# A nanobody against a Myxococcota carrier domain-containing protein

The starting design is a 116-residue nanobody (VHH) modelled against a carrier domain-containing protein from Myxococcota. All structures and binding effects here come from computation rather than experiment.

Target sequence: MSSELETQVTTLVAETIHESTGLEVDLTPETALIDEGYLDSLTVLQLFAKLQESFEIELDMDDLTEESFGSTKGIAALVAERRG

Starting nanobody: QVQLQESGGGLVQAGGSLRLSCAASGNVFIIDAVGWYRQAPGKEREFVAGIAGETTRYADSVKGRFTISRDNAKNTVYLQMNSLKPEDTAVYYCAALDLANWDLYWGQGTQVTVSS

Predicted starting complex, target first:
């Protein structure tokens, strides 16, 4: 997995949080997004769509897990897997 | 097991209105959040509107024209779509999220077609 993809995903997630809540956040690939309260449920729903659009991938309901959406590193790994 | 059923789609002239319904079965409604998405042919699925508690959010493209609401007694979420445009043509999906349990449920979709 490239650090470029982790950086792209980290930026996208921070932008989505800002668009959704107005908060400016300083995220790392390891930041615990749910546990530290950075993502609420509506932001997750928006992020789900934004990831599919930005990376031209398809996600399904089994893709929402703590391993995948618990951090931007996890999201980047999911994106890499779906891009093939 | 929660099952979601969308209804209310169809063919409508530009400028018209439709009301979509997302009904949940199985005696459990996802109490966290419900969202509507849409997917036009050849495009990625996009977020349209969501509701969690009393908070609602809308994509900029539908703000002012679409309204999401919830009837907890009926386990149903509604999307009122007014001033419809041909670019609103898509399959509309509802989704229910219970983030505490990492559960996301998806409906089968309902087609909305807006003719010019």
């Amino acid at each position: 997995m490239s650090s470029e993809l982790e950086t792209q995903v980290t930026t996208l997630v921070a932008e989505t949080i800002h668009e959704s809540t107005g908060l400016e956040v300083d995220l790392t690939p390891e930041t615990a997004l749910i546990d530290e309260g950075y993502l609420d449920s509506l932001t997750v729903l928006q992020l789900f769509a934004k990831l599919q659009e930005s990376f031209e991938i398809e996600l399904d309901m089994d893709d929402l897990t703590e391993e995948s959406f618990g951090s931007t590193k996890g999201i980047a790994a999911l994106v890499a897997e779906r891009r093939g | 097991q929660v099952q979601l059923q969308e209804s209310g789609g169809g063919l409508v002239q530009a400028g018209g209105s439709l009301r979509l319904s997302c009904a949940a079965s199985g005696n459990v409604f996802i109490i966290d959040a419900v969202g509507w998405y849409r997917q036009a042919p050849g495009k990625e699925r996009e977020f349209v509107a969501g509701i969690a508690g009393e908070t609602t959010r809308y994509a900029d493209s539908v703000k002012g024209r679409f309204t999401i609401s919830r009837d907890n007694a009926k386990n149903t979420v509604y999307l009122q779509m007014n001033s419809l445009k041909p670019e609103d043509t898509a399959v509309y999906y509802c989704a229910a999220l219970d983030l505490a349990n990492w559960d996301l449920y998806w409906g089968q979709g309902t087609q909305v077609t807006v003719s010019s």

Residues are numbered sequentially along each chain, without an antibody numbering scheme.

The nanobody sits over the target helix bearing Ser41, Leu42, Val44 and Leu45. In CDR1, Asp32 hydrogen-bonds to target Ser41. In CDR2, Ala52, Thr55 and Arg57 surround target Leu42, and Arg57 also forms a salt bridge with target Asp40 and a hydrogen bond with target Ser20. CDR3 lays Leu97, Leu99, Trp102 and Leu104 over a largely hydrophobic surface, while framework Tyr37, Phe47 and Trp106 cover target Leu45, Gln46, Phe48 and Ala49.

Each design is built from and compared with the parent sequence, the best one so far.

## 1. Arg57→Tyr + Trp102→Val

Within the binder, Arg57→Tyr + Trp102→Val sharply decreases predicted affinity. No reliable binding arrangement emerges. Tyrosine cannot reproduce the salt bridge to target Asp40, and valine is probably too small to cover target Ile34, Leu64, Thr65, Glu66 and Phe69 as tryptophan does. Either could be responsible.

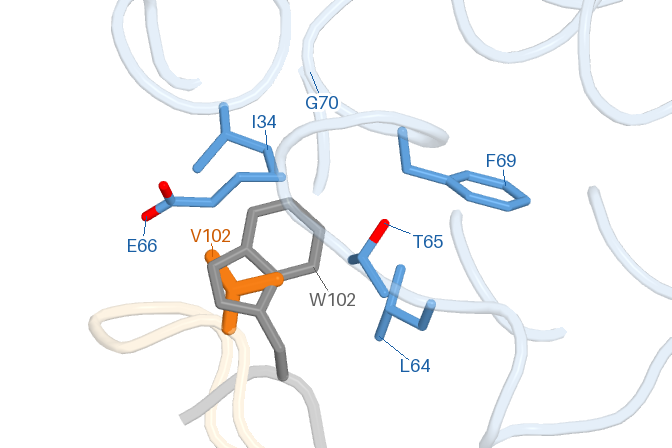
Trp102→Val near target Ile34, Leu64 and Phe69, with the old side chain gray, the new one orange and target residues blue. Here and below, any dashes link polar atoms that lie close in one sampled model; the description keeps to bonds found in a majority of the models.

## 2. Asp32→Gln + Ile51→Leu + Tyr105→Arg

In terms of predicted binding, Asp32→Gln + Ile51→Leu + Tyr105→Arg is a large step backward. The model cannot place this binder with certainty. In the parent, Ile51 and Tyr105 only graze the target, so disturbing Asp32's hydrogen bond to target Ser41 is a plausible but unproven cause.

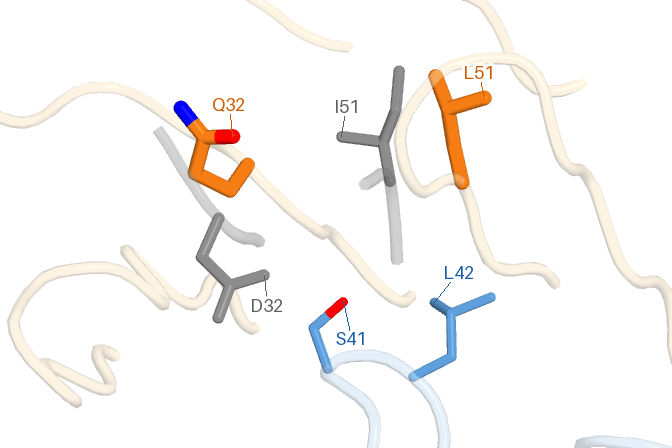
Asp32→Gln and Ile51→Leu beside target Ser41 and Leu42.

## 3. Ala33→Pro + Trp102→Phe

Modelled for binding, Ala33→Pro + Trp102→Phe hurts badly. The complex has no dependable structure. Proline may distort CDR1 where Ala33 rests against target Ser41, while phenylalanine offers a smaller ring than tryptophan. This design cannot separate the two effects.

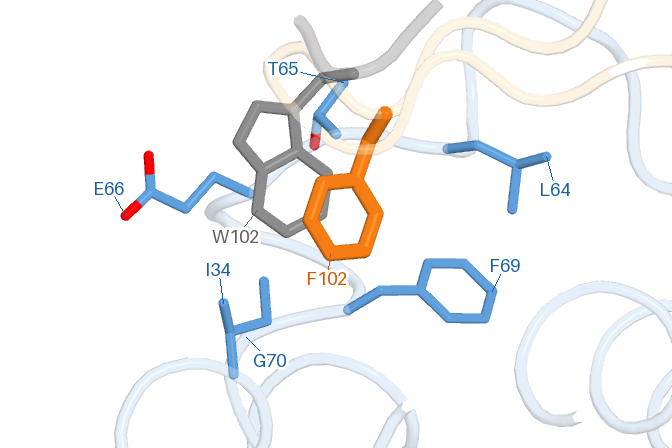
Trp102→Phe near target Ile34, Leu64 and Phe69.

## 4. Gly50→Gln

The Gly50→Gln variant is predicted to bind less strongly than the parent sequence. Gly50 lies at the edge of target Leu42, but the variant docks differently, with glutamine contacting target Phe48 and Asp60 and hydrogen-bonding to the backbone of target Leu59 and Met61. The original arrangement may lack room for this side chain.

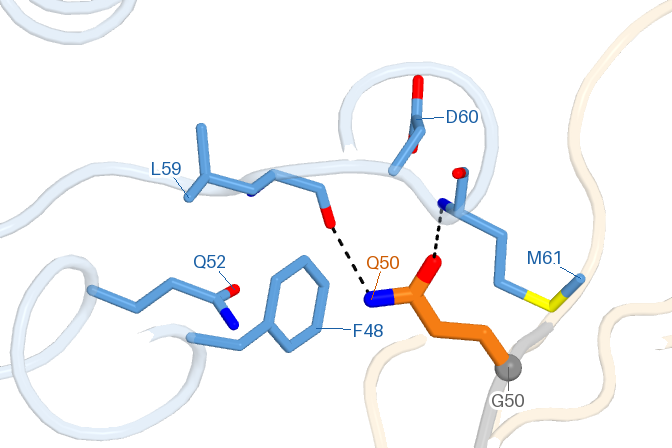
Gly50→Gln near target Phe48, Leu59, Asp60 and Met61, with the old binder superimposed on the new pose.

## 5. Gly50→Asp + Trp102→Ser

By prediction, the Gly50→Asp + Trp102→Ser variant binds far less strongly. Its placement is uncertain. Aspartate adds bulk and charge near target Leu42, and serine removes the ring covering target Ile34 and Leu64. Both are plausible liabilities.

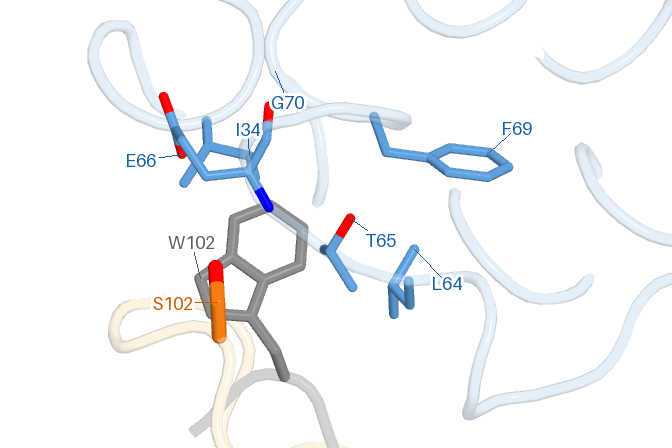
Trp102→Ser near target Ile34, Leu64 and Phe69.

## 6. Asp32→Glu + Leu97→Tyr + Leu99→Ala

The computed effect of Asp32→Glu + Leu97→Tyr + Leu99→Ala on binding is negative. Glu32 still touches target Ser41 but loses the hydrogen bond, and Ala99 gives up leucine's contacts with target Ile34 and Val44. Tyr97 keeps its predecessor's contacts and adds target Leu64, apparently without making up the difference.

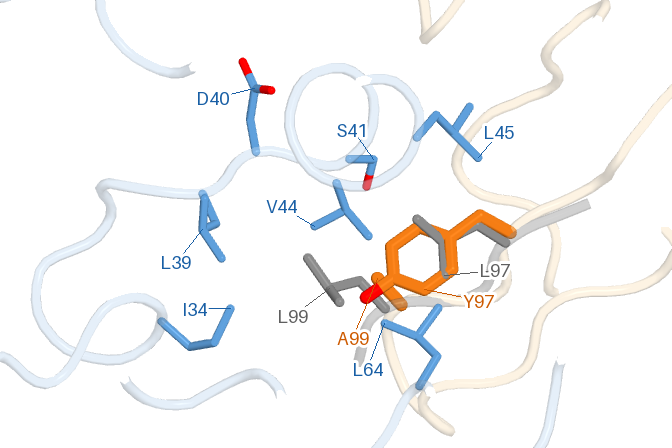
Leu97→Tyr and Leu99→Ala near target Ile34, Ser41, Val44, Leu45 and Leu64.

## 7. Tyr105→Phe

Tyr105→Phe leaves the binder's predicted affinity essentially unaltered. Either ring only brushes target Met61, so the hydroxyl seems to contribute little. The parent keeps tyrosine.

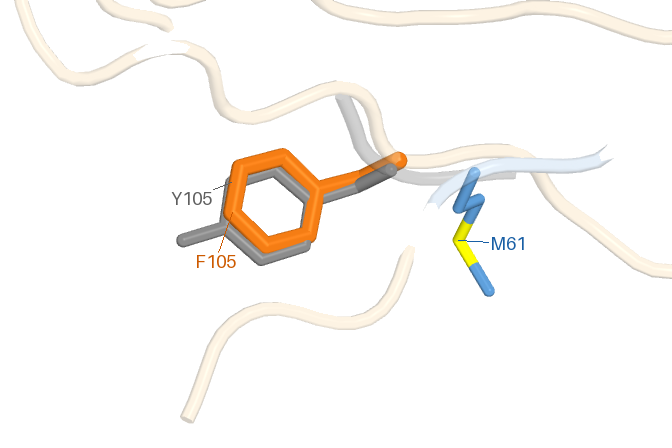
Tyr105→Phe beside target Met61.

## 8. Asp32→Ser + Thr55→Ile + Trp102→Leu

For predicted binding, Asp32→Ser + Thr55→Ile + Trp102→Leu is a major setback. No trustworthy complex results. The substitutions alter the partners of target Ser41, Leu42 and the Ile34–Leu64 patch all at once, so none can be singled out.

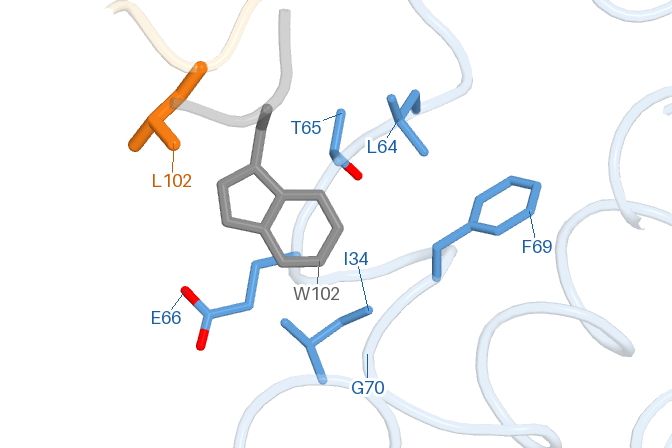
Trp102→Leu near target Ile34, Leu64 and Phe69, with the variant superimposed on the earlier pose.

## 9. Trp102→Arg

Evaluated computationally, Trp102→Arg greatly hurts binding. Arginine leaves tryptophan's patch for a salt bridge with target Asp62, and the binder shifts. Some contacts form elsewhere, but Asp32 loses its hydrogen bond to target Ser41, and Phe47 and Thr55 lose target Leu45 and Leu42. As the only substitution, it suggests that a charge pair cannot replace the ring's broad contact.

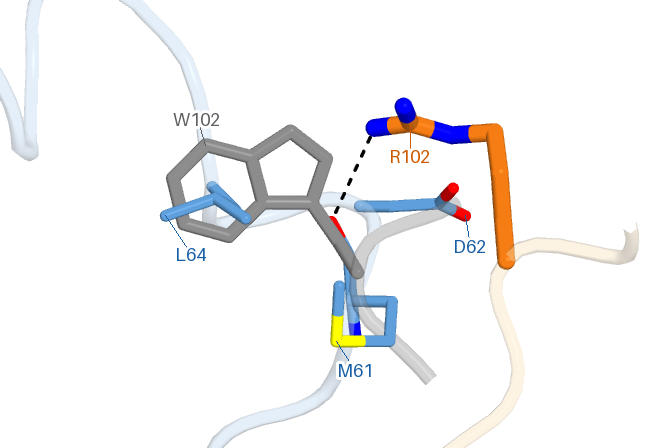
Trp102→Arg near target Met61, Asp62 and Leu64, with the old binder superimposed on the new pose.

## 10. Ile51→Val + Arg57→Phe

The Ile51→Val + Arg57→Phe variant is expected to bind much less strongly than the parent sequence. The model finds no convincing way to seat it. Ile51 is peripheral, whereas phenylalanine cannot make arginine's polar links to target Ser20 and Asp40. As in design 1, an aromatic residue at 57 is suspect but not tested alone.

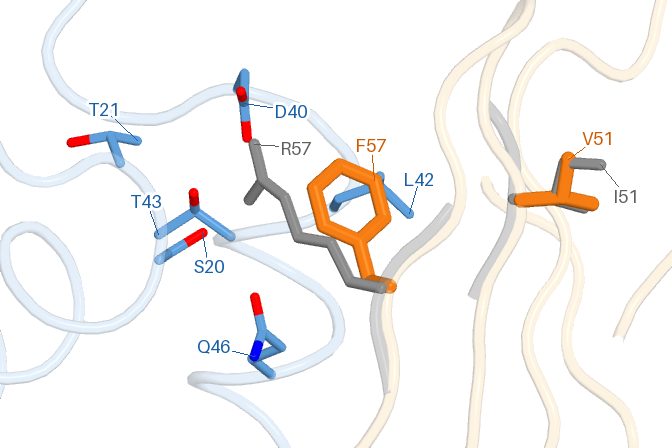
Arg57→Phe and Ile51→Val near target Ser20, Asp40 and Leu42, with the variant superimposed on the earlier pose.

## 11. Ala52→Met

The Ala52→Met variant is predicted to bind more strongly. Alanine reaches only target Leu42, while the longer, flexible methionine also lies against target Asp40 and Ser41, probably filling spare space. Binder Asp32, Ala33 and Tyr37 gain contacts, while Phe47, Thr55 and Leu104 lose some. This becomes the parent sequence.

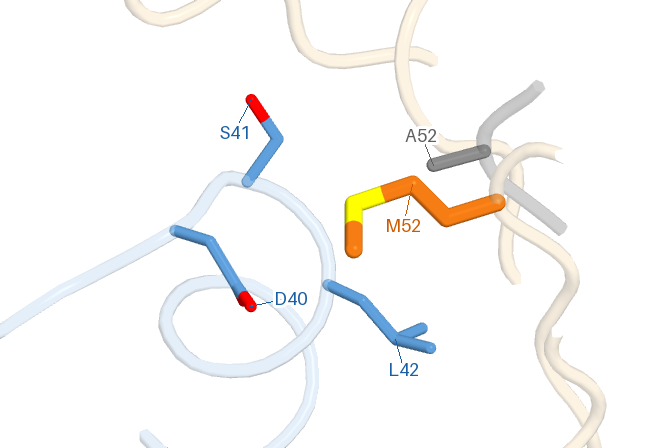
Ala52→Met beside target Asp40, Ser41 and Leu42.

## 12. Ala33→Gly + Trp102→Phe

The predicted effect of Ala33→Gly + Trp102→Phe on binding is negative. Phenylalanine retains the contacts this parent's tryptophan makes with target Ile34, Leu64, Thr65 and Glu66. Glycine, however, loses the methyl group resting on target Ser41 and Leu42, making it the likelier cause.

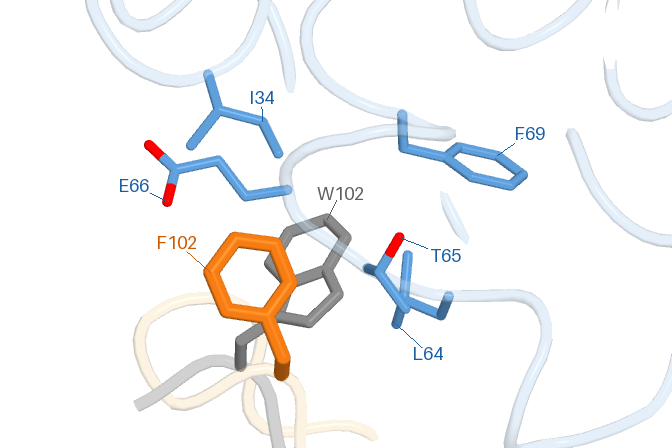
Trp102→Phe near target Ile34, Leu64, Thr65 and Glu66.

## 13. Arg57→Lys + Leu97→Val + Trp102→Phe

Within the binder, Arg57→Lys + Leu97→Val + Trp102→Phe increases predicted affinity. Lysine stays positive and remains against target Ser20, Leu42 and Gln46. It keeps a hydrogen bond to the target's Ser20 backbone and adds one to the Glu19 backbone, giving up arginine's other bonds to Ser20 and Gln46. Val97 and Phe102 preserve their predecessors' contacts with smaller side chains, and binder Phe47, Thr55 and Leu104 regain theirs.

All three substitutions are carried forward, with the credit undivided. Phenylalanine's acceptance here points toward position 33 as the trouble in designs 3 and 12.

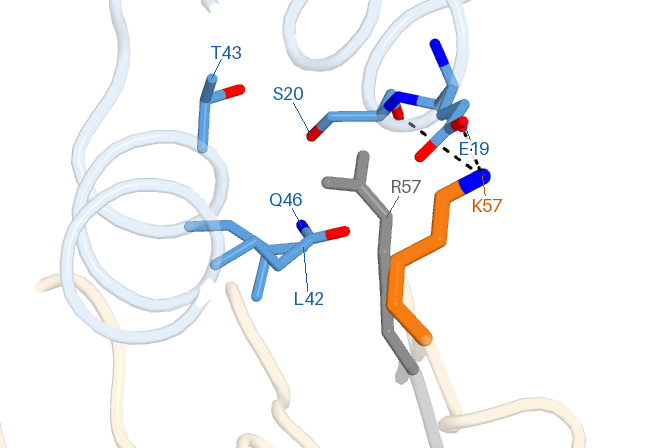
Arg57→Lys near target Glu19, Ser20, Leu42 and Gln46.

## 14. Val34→Met + Asn101→Arg

In terms of predicted binding, Val34→Met + Asn101→Arg improves on the parent sequence. Binder residue 34 only skims target Leu45 before and after, and residue 101 makes no persistent contact. Binder Leu99 gains contact with target Ile34, hinting at an indirect loop adjustment, but the contacts do not really explain the result. Both substitutions join the parent.

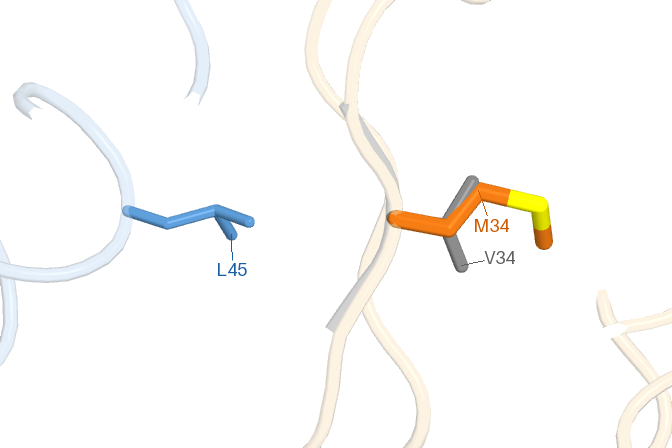
Val34→Met beside target Leu45.

## 15. Gly50→Asp + Leu99→Asp

In the model, Gly50→Asp + Leu99→Asp severely hurts binding. No credible docked structure appears. The parent's Leu99 nestles among target Ile34, Leu39, Asp40, Ser41, Val44 and Leu64, with a backbone hydrogen bond to Ser41. Aspartate would put negative charge into a largely greasy site beside an acid, though Asp50 may also contribute.

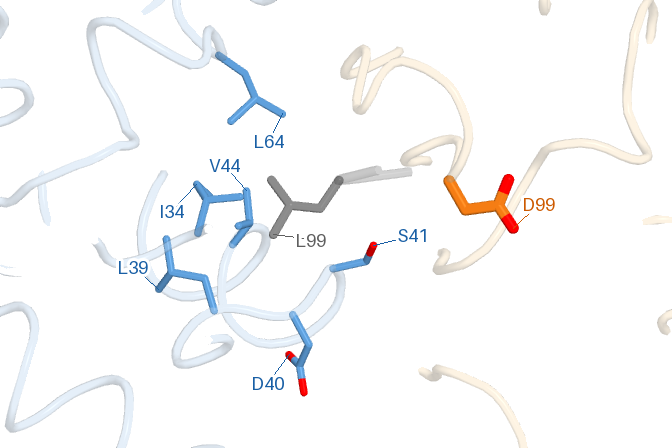
Leu99→Asp near target Ile34, Leu39, Asp40, Val44 and Leu64, with the variant superimposed on the earlier pose.

## 16. Asp32→Tyr + Asp98→Ser

The Asp32→Tyr + Asp98→Ser variant is computed to bind far less strongly than the parent sequence. Its position on the target is unresolved. Bulky tyrosine may not fit where Asp32 hydrogen-bonds to target Ser41. Asp98 hardly reaches that serine but could help shape CDR3.

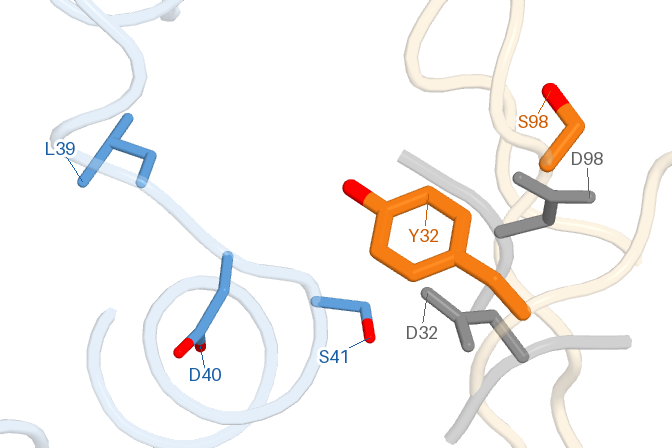
Asp32→Tyr and Asp98→Ser near target Leu39, Asp40 and Ser41.

## 17. Gly50→Thr

The Gly50→Thr variant is expected to bind much less strongly. The binder docks in another orientation, with threonine against target Met61, away from Leu42. Together with design 4, this suggests that even a modest side chain here disrupts the fit.

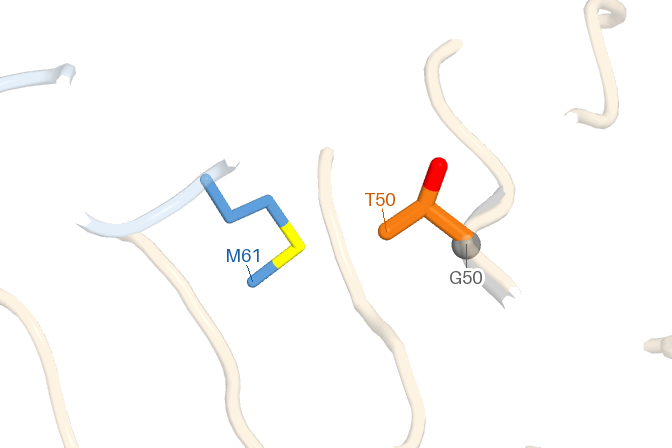
Gly50→Thr beside target Met61, with the old binder superimposed on the new pose.

## 18. Asp32→Ser + Phe102→Trp

The modelled effect of Asp32→Ser + Phe102→Trp on binding is strongly negative. Serine keeps a hydrogen bond to target Ser41 but loses aspartate's snug contact and charge. Tryptophan adds target Phe69, and binder Arg45 gains a hydrogen bond to the backbone of target Leu59. These contacts do not account for so large a drop.

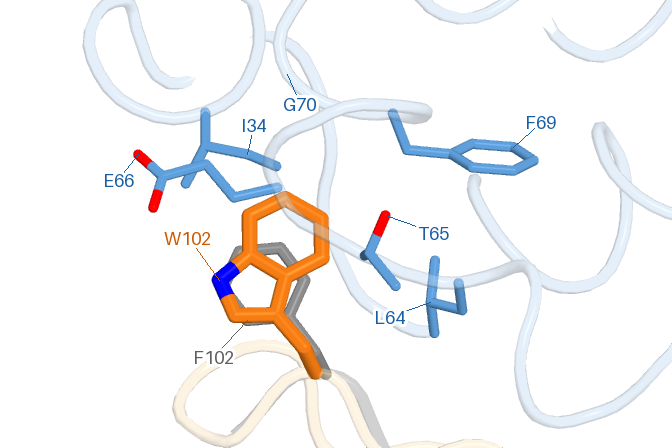
Phe102→Trp near target Ile34, Leu64 and Phe69.

## 19. Phe102→Trp + Asp103→Leu

Phe102→Trp + Asp103→Leu makes no appreciable difference to predicted affinity. Tryptophan again reaches target Phe69, and residue 103 stays at the fringe of target Leu64. Unless these substitutions cancel, either ring serves at 102, implicating Ser32 in design 18. The parent stays unchanged.

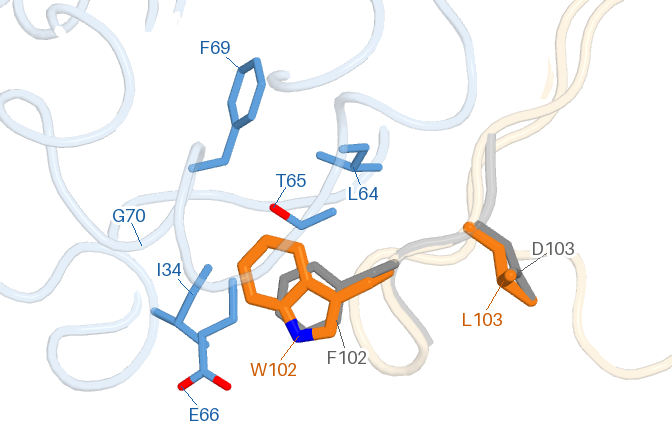
Phe102→Trp and Asp103→Leu near target Ile34, Leu64 and Phe69.

## What this target wants from a binder

The best overall is design 14, carrying Val34→Met + Ala52→Met + Arg57→Lys + Leu97→Val + Asn101→Arg + Trp102→Phe. It is predicted to bind far better than the start, with a confidently modelled interface.

Final nanobody: QVQLQESGGGLVQAGGSLRLSCAASGNVFIIDAMGWYRQAPGKEREFVAGIMGETTKYADSVKGRFTISRDNAKNTVYLQMNSLKPEDTAVYYCAAVDLARFDLYWGQGTQVTVSS

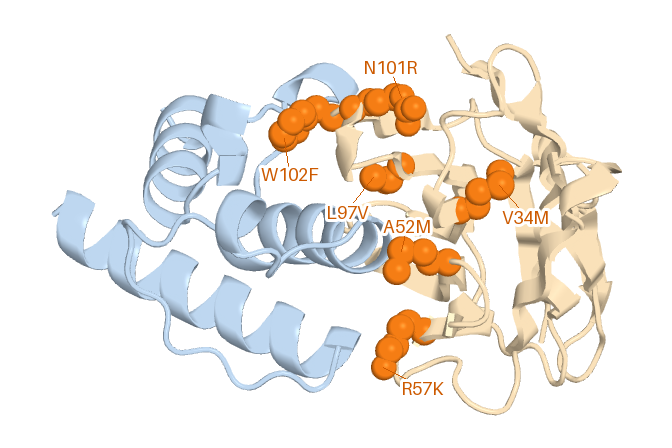
The whole final complex, with the target pale blue, the binder pale orange and side chains differing from the start as orange spheres.

The predictions favor close coverage of target Ser41 and Leu42, with binder Asp32 supplying a hydrogen bond, Ala33 a small methyl group and Met52 a longer hydrophobic reach. At binder position 57 they favor a long, positive hydrogen-bond donor directed toward target Glu19 and Ser20.

Over target Ile34, Val44, Leu45 and Leu64, they favor a hydrophobic CDR3: valine or leucine at 97, leucine at 99, and phenylalanine or tryptophan at 102. Binder Tyr37, Phe47, Leu104 and Trp106 complete the cover around target Leu45, Phe48 and Met61, though they are never varied.

The clearest things to avoid, by these predictions, are adding a side chain at binder Gly50 and putting arginine at 102. Replacing Asp32, Ala33 or Leu99, or using an aromatic residue at 57 or other nonaromatic residues at 102, also looks unfavorable, although that evidence comes only from combined substitutions.